Designing a minibinder against ribonuclease P protein component

The target was the ribonuclease P protein component of a Gammaproteobacteria bacterium: MHDSQEQKLEFQLPKRCRLTGSAQFGAVFSQHKKVSNRHFRILVRYKHDQSDSRIGIIVSRRVSRKAVNRNRIKRQLREAFRLNRHKLKNMDLIVIAHRICETATNDELSGSVIKLLRKLES

The starting binder was: SEEERERKEDIAENVKAILEEMFGNVKASLEFYLTKEGKLKVILILYKDGKPSKHILYFNADLEKIVKALYKIIEEYGVKAVKMSFKFEDENQ

A model of the two together, with the target as the first chain:
């Protein structure tokens, strides 16, 4: 079974699945679709290859002045993406957190971003 | 309104955060001013070989358009990661 040996790697978000640098971010800002809810705006660029989807996460200081809280939000988003990325082929995503995320629980953050990711599956 | 000012400040801070992710710490000065007409005046100052290059742009509050314009300027200028200074203020009345 090909899938059983992937469980450990899928629990850790590989660096190849993270958007990095101006070229990758710039491609998304140049051409994208948007989905939003009260917690997040997601910009998505669909790719034509069979490559892994990648995520970039933006949590500004307006969301929280505390770095530990901004990192908490980022971790929840990476974990939600990691667990759902098998459903998200050929996409580059930029997730931008709104200020209301400051006081959102981990379950609220995870549930909210998963709802948006489901809109991108169709 | 106060809600509109806060939304524009949110946009300015998101622009800063996005540019930092794209370029790391660019040797740049990024200033936002809220005009009386309700627009965002953006002053981007880039440094290359100690020489400044000043870019003044005006936008309606539209995060993606602001990021798109600024990242293209930074890319064409060819600077590498250094510390970015940032502020958001009302333009003088």
């Amino acid at each position: 079974m090909h899938d059983s040996q992937e469980q450990k790697l899928e629990f850790q978000l590989p660096k190849r699945c993270r958007l990095t640098g101006s070229a990758q971010f710039g491609a998304v800002f140049s051409q994208h679709k948007k989905v939003s809810n009260r917690h997040f705006r997601i910009l998505v660029r669909y790719k034509h290859d069979q490559s892994d989807s990648r995520i970039g996460i933006i949590v500004s200081r307006r969301v929280s002045r505390k770095a530990v809280n901004r990192n908490r939000i980022k971790r929840q988003l990476r974990e939600a993406f990691r667990l759902n990325r098998h459903k998200l082929k050929n996409m580059d995503l930029i997730v931008i957190a709104h200020r209301i995320c400051e006081t959102a629980t981990n379950d609220e953050l995870s549930g909210s971003v998963i709802k948006l990711l489901r809109k991108l599956e169709s | 309104s106060e809600e509109e000012r806060e939304r524009k400040e949110d946009i300015a801070e998101n622009v800063k955060a996005i540019l930092e992710e794209m370029f790391g710490n660019v040797k740049a000065s990024l200033e936002f001013y809220l005009t009386k007409e309700g627009k965002l005046k953006v002053i981007l100052i880039l440094y290359k070989d100690g020489k400044p290059s000043k870019h003044i742009l005006y936008f309606n509050a539209d995060l993606e358009k602001i990021v798109k314009a600024l990242y293209k300027i930074i890319e064409e200028y060819g600077v590498k990661a250094v510390k970015m200074s940032f502020k958001f203020e009302d333009e003088n009345q």

All structures and binding outcomes here came from prediction, and none was measured.

Trial 1. The binder bearing E13D+A17E+M22Y+F23Y was predicted to stick far worse than the baseline, the starting design. In the baseline's first helix, Glu13 lay against target Arg62, Ala17 against Ser60, and Met22 and Phe23 against Ser22. The variant could not be placed reliably, so crowding by the larger side chains was only a possible cause.

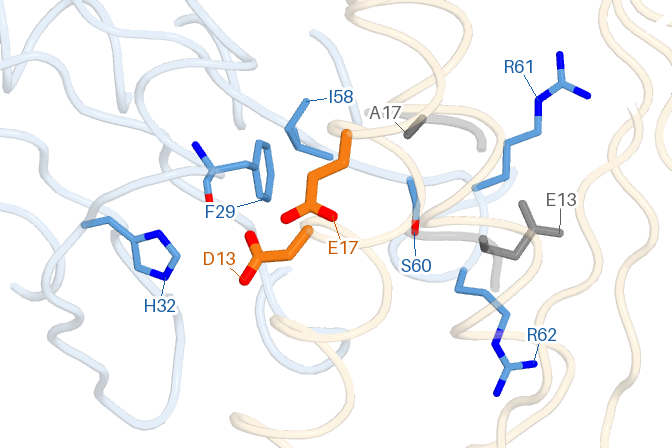
E13D and A17E, laid onto the earlier pose near Ser60, Arg61 and Arg62, with old side chains gray, new ones orange and target residues blue. In every panel, a dashed line is a polar contact in that particular model; the discussion ignores those that don't recur across predictions.

Trial 2. The E9K+L30I+I45T+E64D form gripped about as tightly as the baseline in the model. Lys9 traded a salt bridge with target Arg62 for a like-charge encounter. In the second helix, the shorter Asp64 kept the bridge to target Lys34 and hydrogen-bonded to His32, but left Phe29 and Arg41. The other changes lay in strands without lasting target contact.

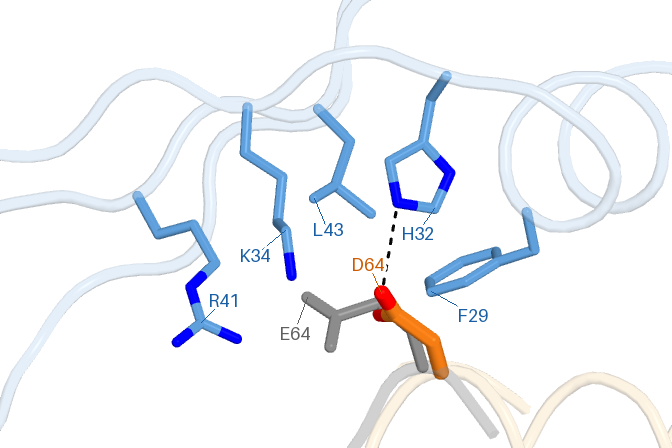
E64D beside target Phe29, His32, Lys34 and Arg41.

Trial 3. For E64D+K68H, predicted affinity was similar to the baseline's. Asp64 behaved as before, while His68 kept the old lysine's contact with target Ser30 and added a hydrogen bond to it. The extra polar bonds brought no net gain.

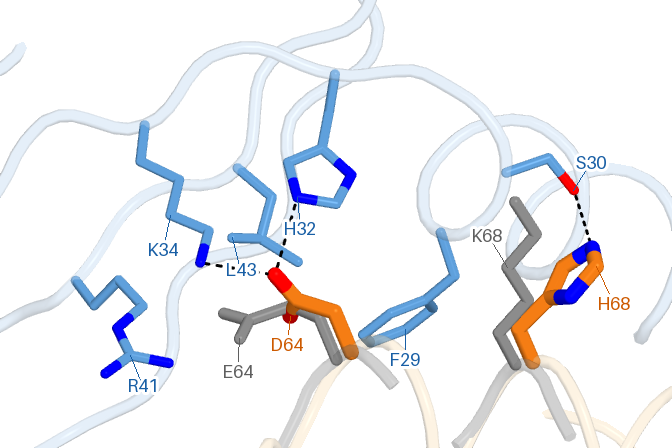
E64D and K68H near target Ser30, His32 and Lys34.

Trial 4. L63M+E64H gave a worse predicted binder. Met63 settled against target Ile96, which leucine had only grazed. His64 stayed on target Phe29 and His32 but lost the salt bridges to Lys34 and Arg41, and binder Tyr71 lost its hydrogen bonds. These losses did not establish which change was costly.

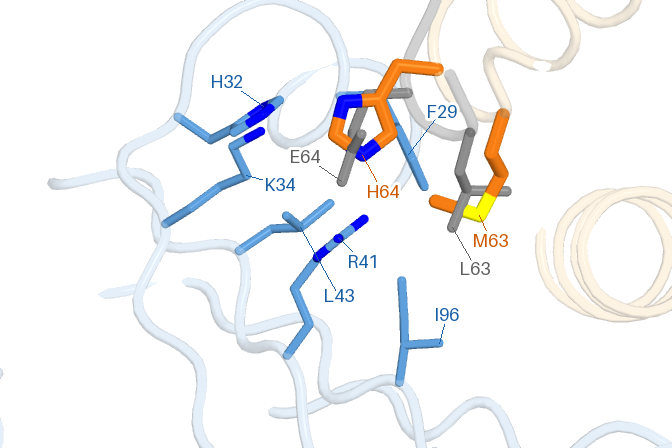
L63M and E64H among target Phe29, His32, Lys34, Arg41 and Ile96.

Trial 5. On trying E21Y+M22L, modelled binding dropped sharply. Tyr21 kept the glutamate's contacts with target Phe25 and Ile58 and reached Leu19. Leu22 still touched target Ser22 and Phe25, but the backbone hydrogen bond to Ser22 vanished, and the binder's second helix lost or swapped hydrogen bonds nearby. The bulkier ring or the branched leucine may have shifted the fit.

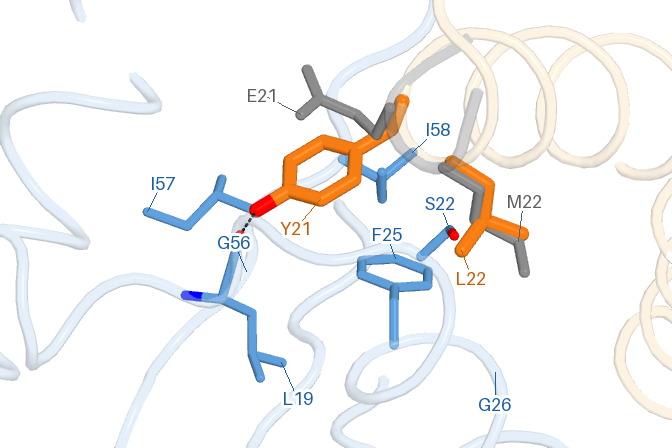
E21Y and M22L near target Leu19, Ser22, Phe25 and Ile58.

Trial 6. With E6T+E13V+I18R+Y71K, the binder was predicted to rank far below the baseline. No dependable pose emerged. Glu6 and Glu13 had faced target arginines, Tyr71 had hydrogen-bonded to target Gly26 and Ser30, and Ile18 had rested on target Phe29 and Ile58. Placing a charged arginine against that hydrophobic patch was a plausible cause, though not an isolated one.

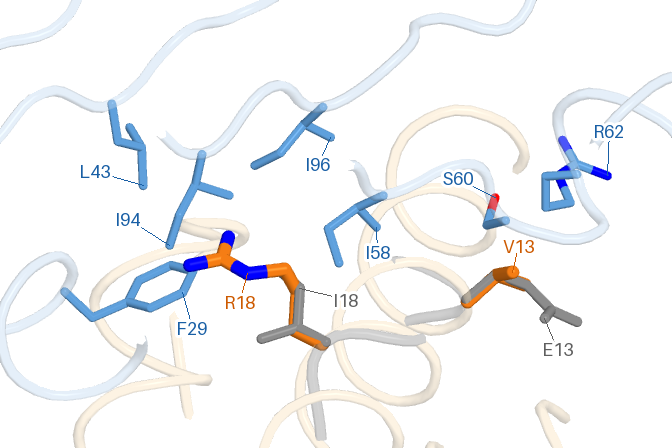
I18R and E13V, laid onto the earlier pose near target Phe29, Ile58 and Arg62.

Trial 7. The binder bearing D10N+E21D+M22R+V67I was expected to stick far worse than the baseline. Its placement was again uncertain. The changes removed the charge that paired Asp10 with target Arg62 and Arg99, shortened Glu21, enlarged Val67 beside target Phe29 and put a charge beside target Phe25. Replacing Met22 was a feature shared with trials 1 and 5, which made it a suspect.

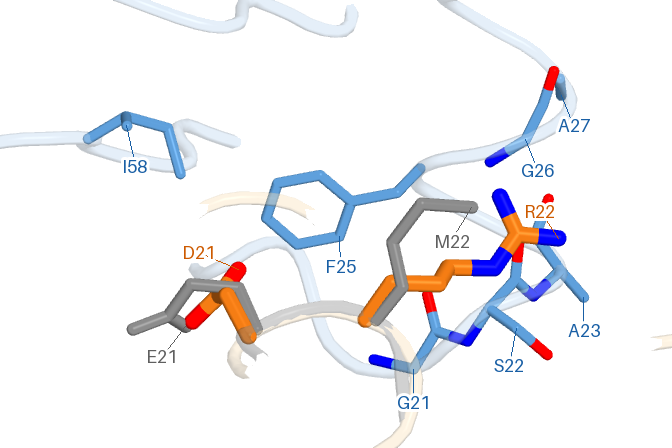
E21D and M22R, laid onto the earlier pose near target Ser22, Phe25 and Ile58.

Trial 8. The I18A+F32I+I56T+L57M form was predicted to grip just about as tightly. Ala18 kept target Phe29 but no longer reached Ile58, while binder Met22 gained contact with Phe29. The strand changes made no steady contacts. Position 18 apparently did not need a large side chain.

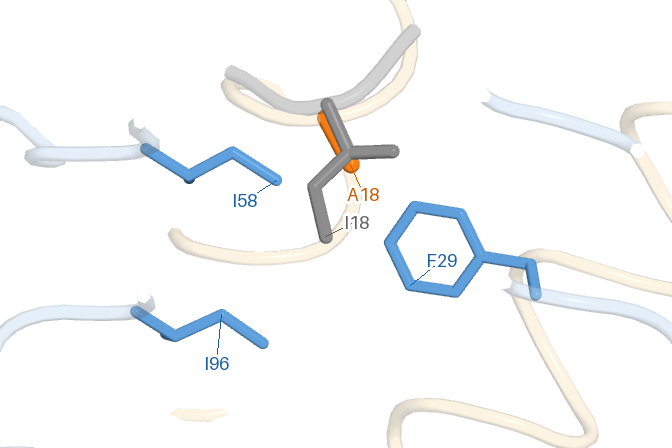
I18A facing target Phe29, Ile58 and Ile96.

Trial 9. For E9Q+E13Q+V67N+E75L, computed affinity was lower than the baseline's. Both glutamines stayed against target Arg62, with Gln9 replacing a salt bridge with a hydrogen bond. Leu75 could not hydrogen-bond to target Ser22, and Asn67 set a polar amide against target Phe29. That mismatch with an aromatic ring may have contributed.

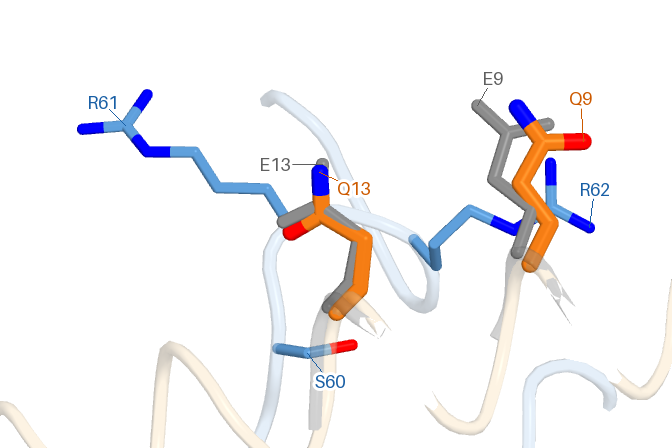
E9Q and E13Q beside target Ser60, Arg61 and Arg62.

Trial 10. I18A+A61P gave a better predicted binder, which became the baseline. Ala18 again touched target Phe29 and gave up Ile58, and binder Tyr71 lost its hydrogen bonds. Pro61, in a loop, had no lasting target contact. The contacts did not explain the gain. Proline may have stiffened the loop, or the strand changes in trial 8 may have masked a benefit from alanine.

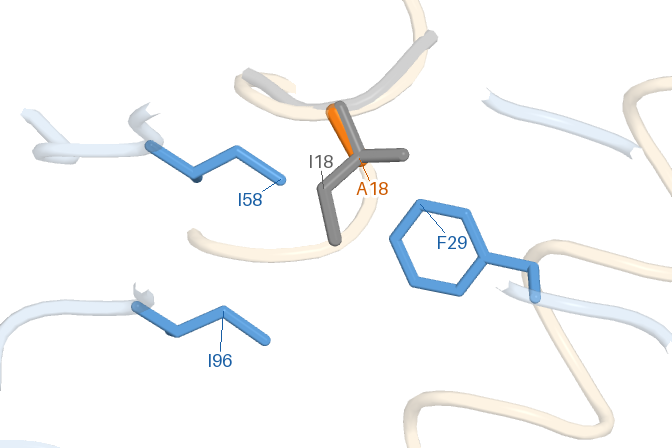
I18A near target Phe29, Ile58 and Ile96.

Trial 11. On trying E6N+E89A, binding held steady in the model. Asn6 gave up the salt bridge to target Arg99 and only brushed it and Arg62, while strand position 89 stayed out of the interface. That salt bridge seemed dispensable.

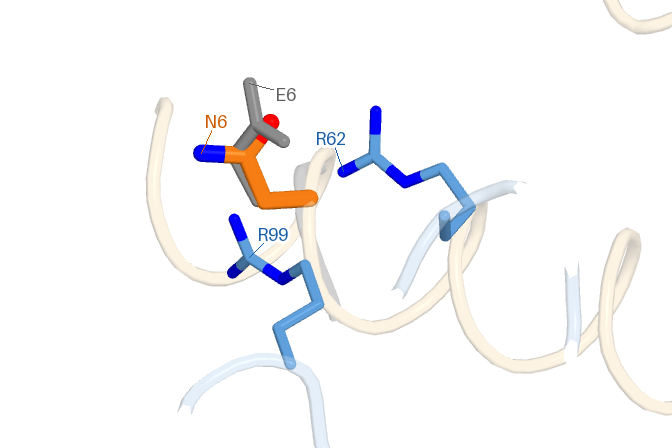
E6N near target Arg62 and Arg99.

Trial 12. With E6N+E9Q+K68L+Y71K, the binder likely ranked above the baseline, and it took that role. Asn6 and Gln9 exchanged salt bridges for hydrogen bonds to target Arg62. Where Lys68 had touched only target Ser30, Leu68 also covered Gly26 and Phe29. Lys71 kept Gly26 and added Ser22, and binder Leu63 reached Phe29. Better hydrophobic cover of that ring was an appealing explanation, but no change was tested alone.

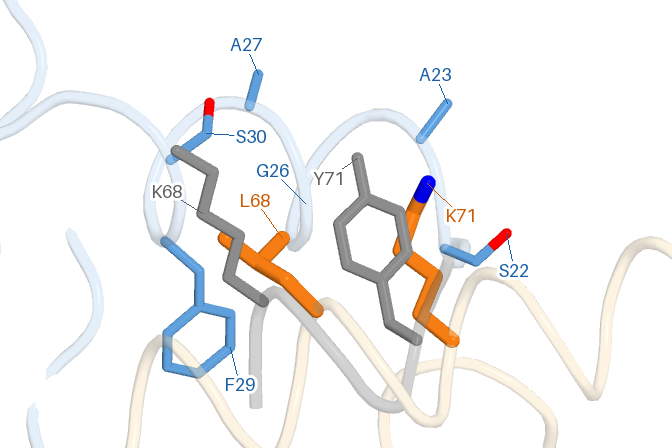
K68L and Y71K against target Ser22, Gly26, Phe29 and Ser30.

Trial 13. The binder bearing F23Y+V82G was predicted to stick better and became the baseline. Tyr23 rested on target Ser22 as phenylalanine had, with no new hydrogen bond, and Gly82 sat in a loop without steady target contact. The contacts left the gain unexplained, but F23Y now looked an unlikely sole cause of the result in trial 1.

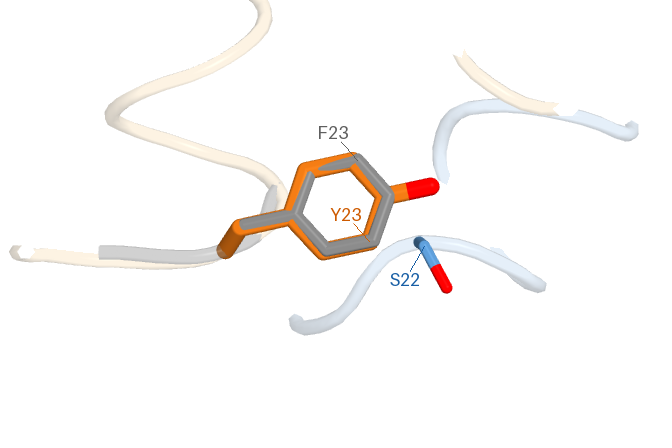
F23Y beside target Ser22.

Trial 14. The D10N+E64K form had about the same predicted grip. Asn10 replaced the salt bridges to target Arg62 and Arg99 with a hydrogen bond to Arg62. Lys64 lost the bridge to target Lys34 but still lay on Phe29 and His32. Neither negative charge appeared essential, which cautioned against blaming trial 4 on lost charge alone.

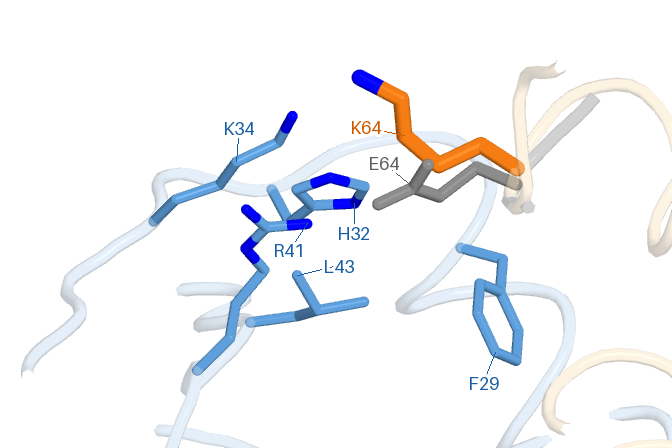
E64K near target Phe29, His32 and Lys34.

Trial 15. For N6E+Y23F+L57M+E75D, modelled affinity was similar to the baseline's. Glu6 regained its salt bridge to target Arg99, Phe23 stayed on target Ser22, and Met57 made no lasting contact. The shorter Asp75 lost its hydrogen bond to Ser22. Unless the effects cancelled, neither that bond nor the Tyr23 hydroxyl mattered much.

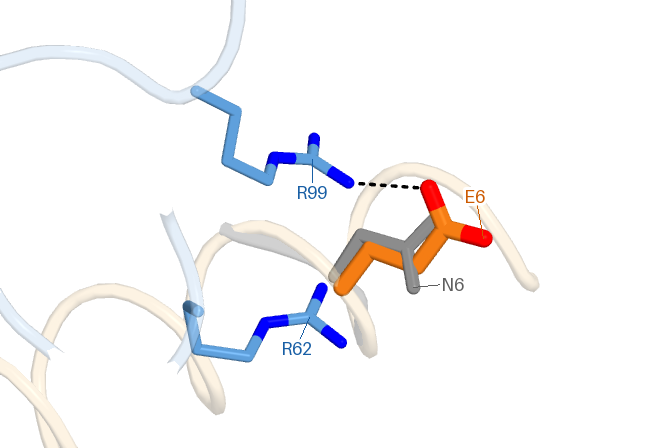
N6E near target Arg62 and Arg99.

Trial 16. D10Y+A18L gave a worse predicted binder. Tyr10 traded its salt bridges for wider packing and hydrogen bonds to target Ala97 and His98. Leu18 reached beyond target Phe29 to Phe25 and Ile58. Binder Leu68, however, lost target Gly26 and Ser30, suggesting that added bulk on the first helix had displaced the second.

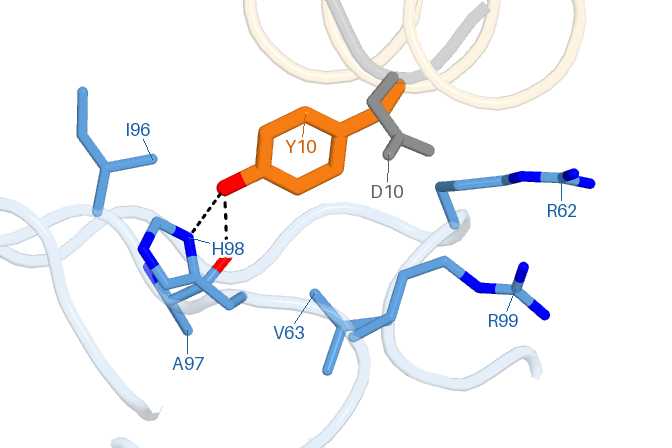
D10Y among target Arg62, Ala97, His98 and Arg99.

Trial 17. On trying Q9D+N14F, computed binding dropped steeply. Asp9 lost the glutamine's hydrogen bond to target Arg62 and formed no salt bridge. Phe14 pressed on target Phe29, Ile58 and Ile96, where asparagine had made only glancing contact. Binder Asn6 and Asp10 also lost contacts with the target arginines, so the ring may have wedged the helix away.

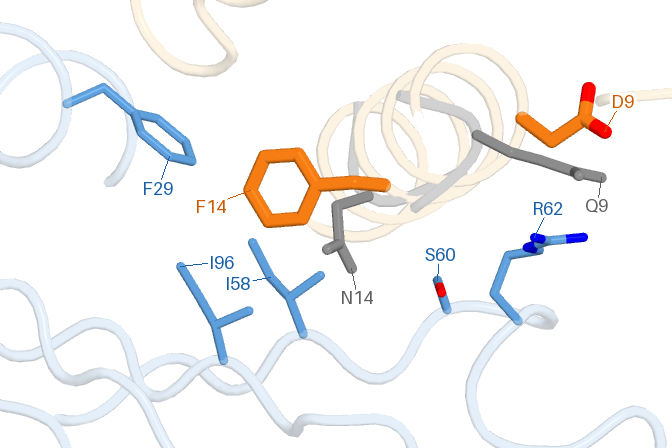
Q9D and N14F near target Phe29, Ile58, Arg62 and Ile96.

The best design came from trial 13 and carried E6N+E9Q+I18A+F23Y+A61P+K68L+Y71K+V82G. It was predicted to bind far better than the start, with a confidently modelled interface: SEEERNRKQDIAENVKAALEEMYGNVKASLEFYLTKEGKLKVILILYKDGKPSKHILYFNPDLEKIVLALKKIIEEYGVKAGKMSFKFEDENQ

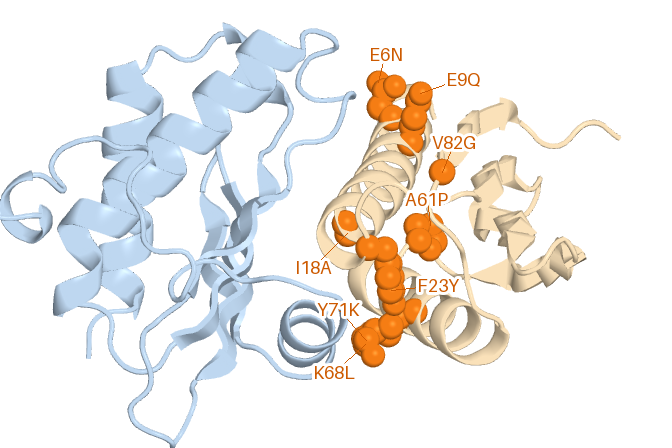
The final complex, with the target pale blue, the binder pale orange and side chains that differ from the start as orange spheres.

The predictions favored compact hydrophobic cover of target Phe25, Gly26 and Phe29, supplied by binder Ala18, Met22, Val67 and Leu68. Target Ser22 was met by the Met22 backbone, an aromatic ring at binder position 23, and Lys71 and Glu75. Facing target Arg62 and Arg99, polar or acidic residues at binder positions 6, 9, 10 and 13 were favored, although individual salt bridges were often expendable. Binder position 64, on target Phe29 and His32, tolerated either charge. Pro61 and Gly82 accompanied gains without steadily touching the target.

The predictions argued against replacing binder Met22, putting large rings at positions 10, 14 or 21, or placing a charge at 18 or a polar group at 67. Each warning rested on combined changes, so none was isolated. Extra contacts repeatedly failed to improve predicted binding when existing ones were disturbed.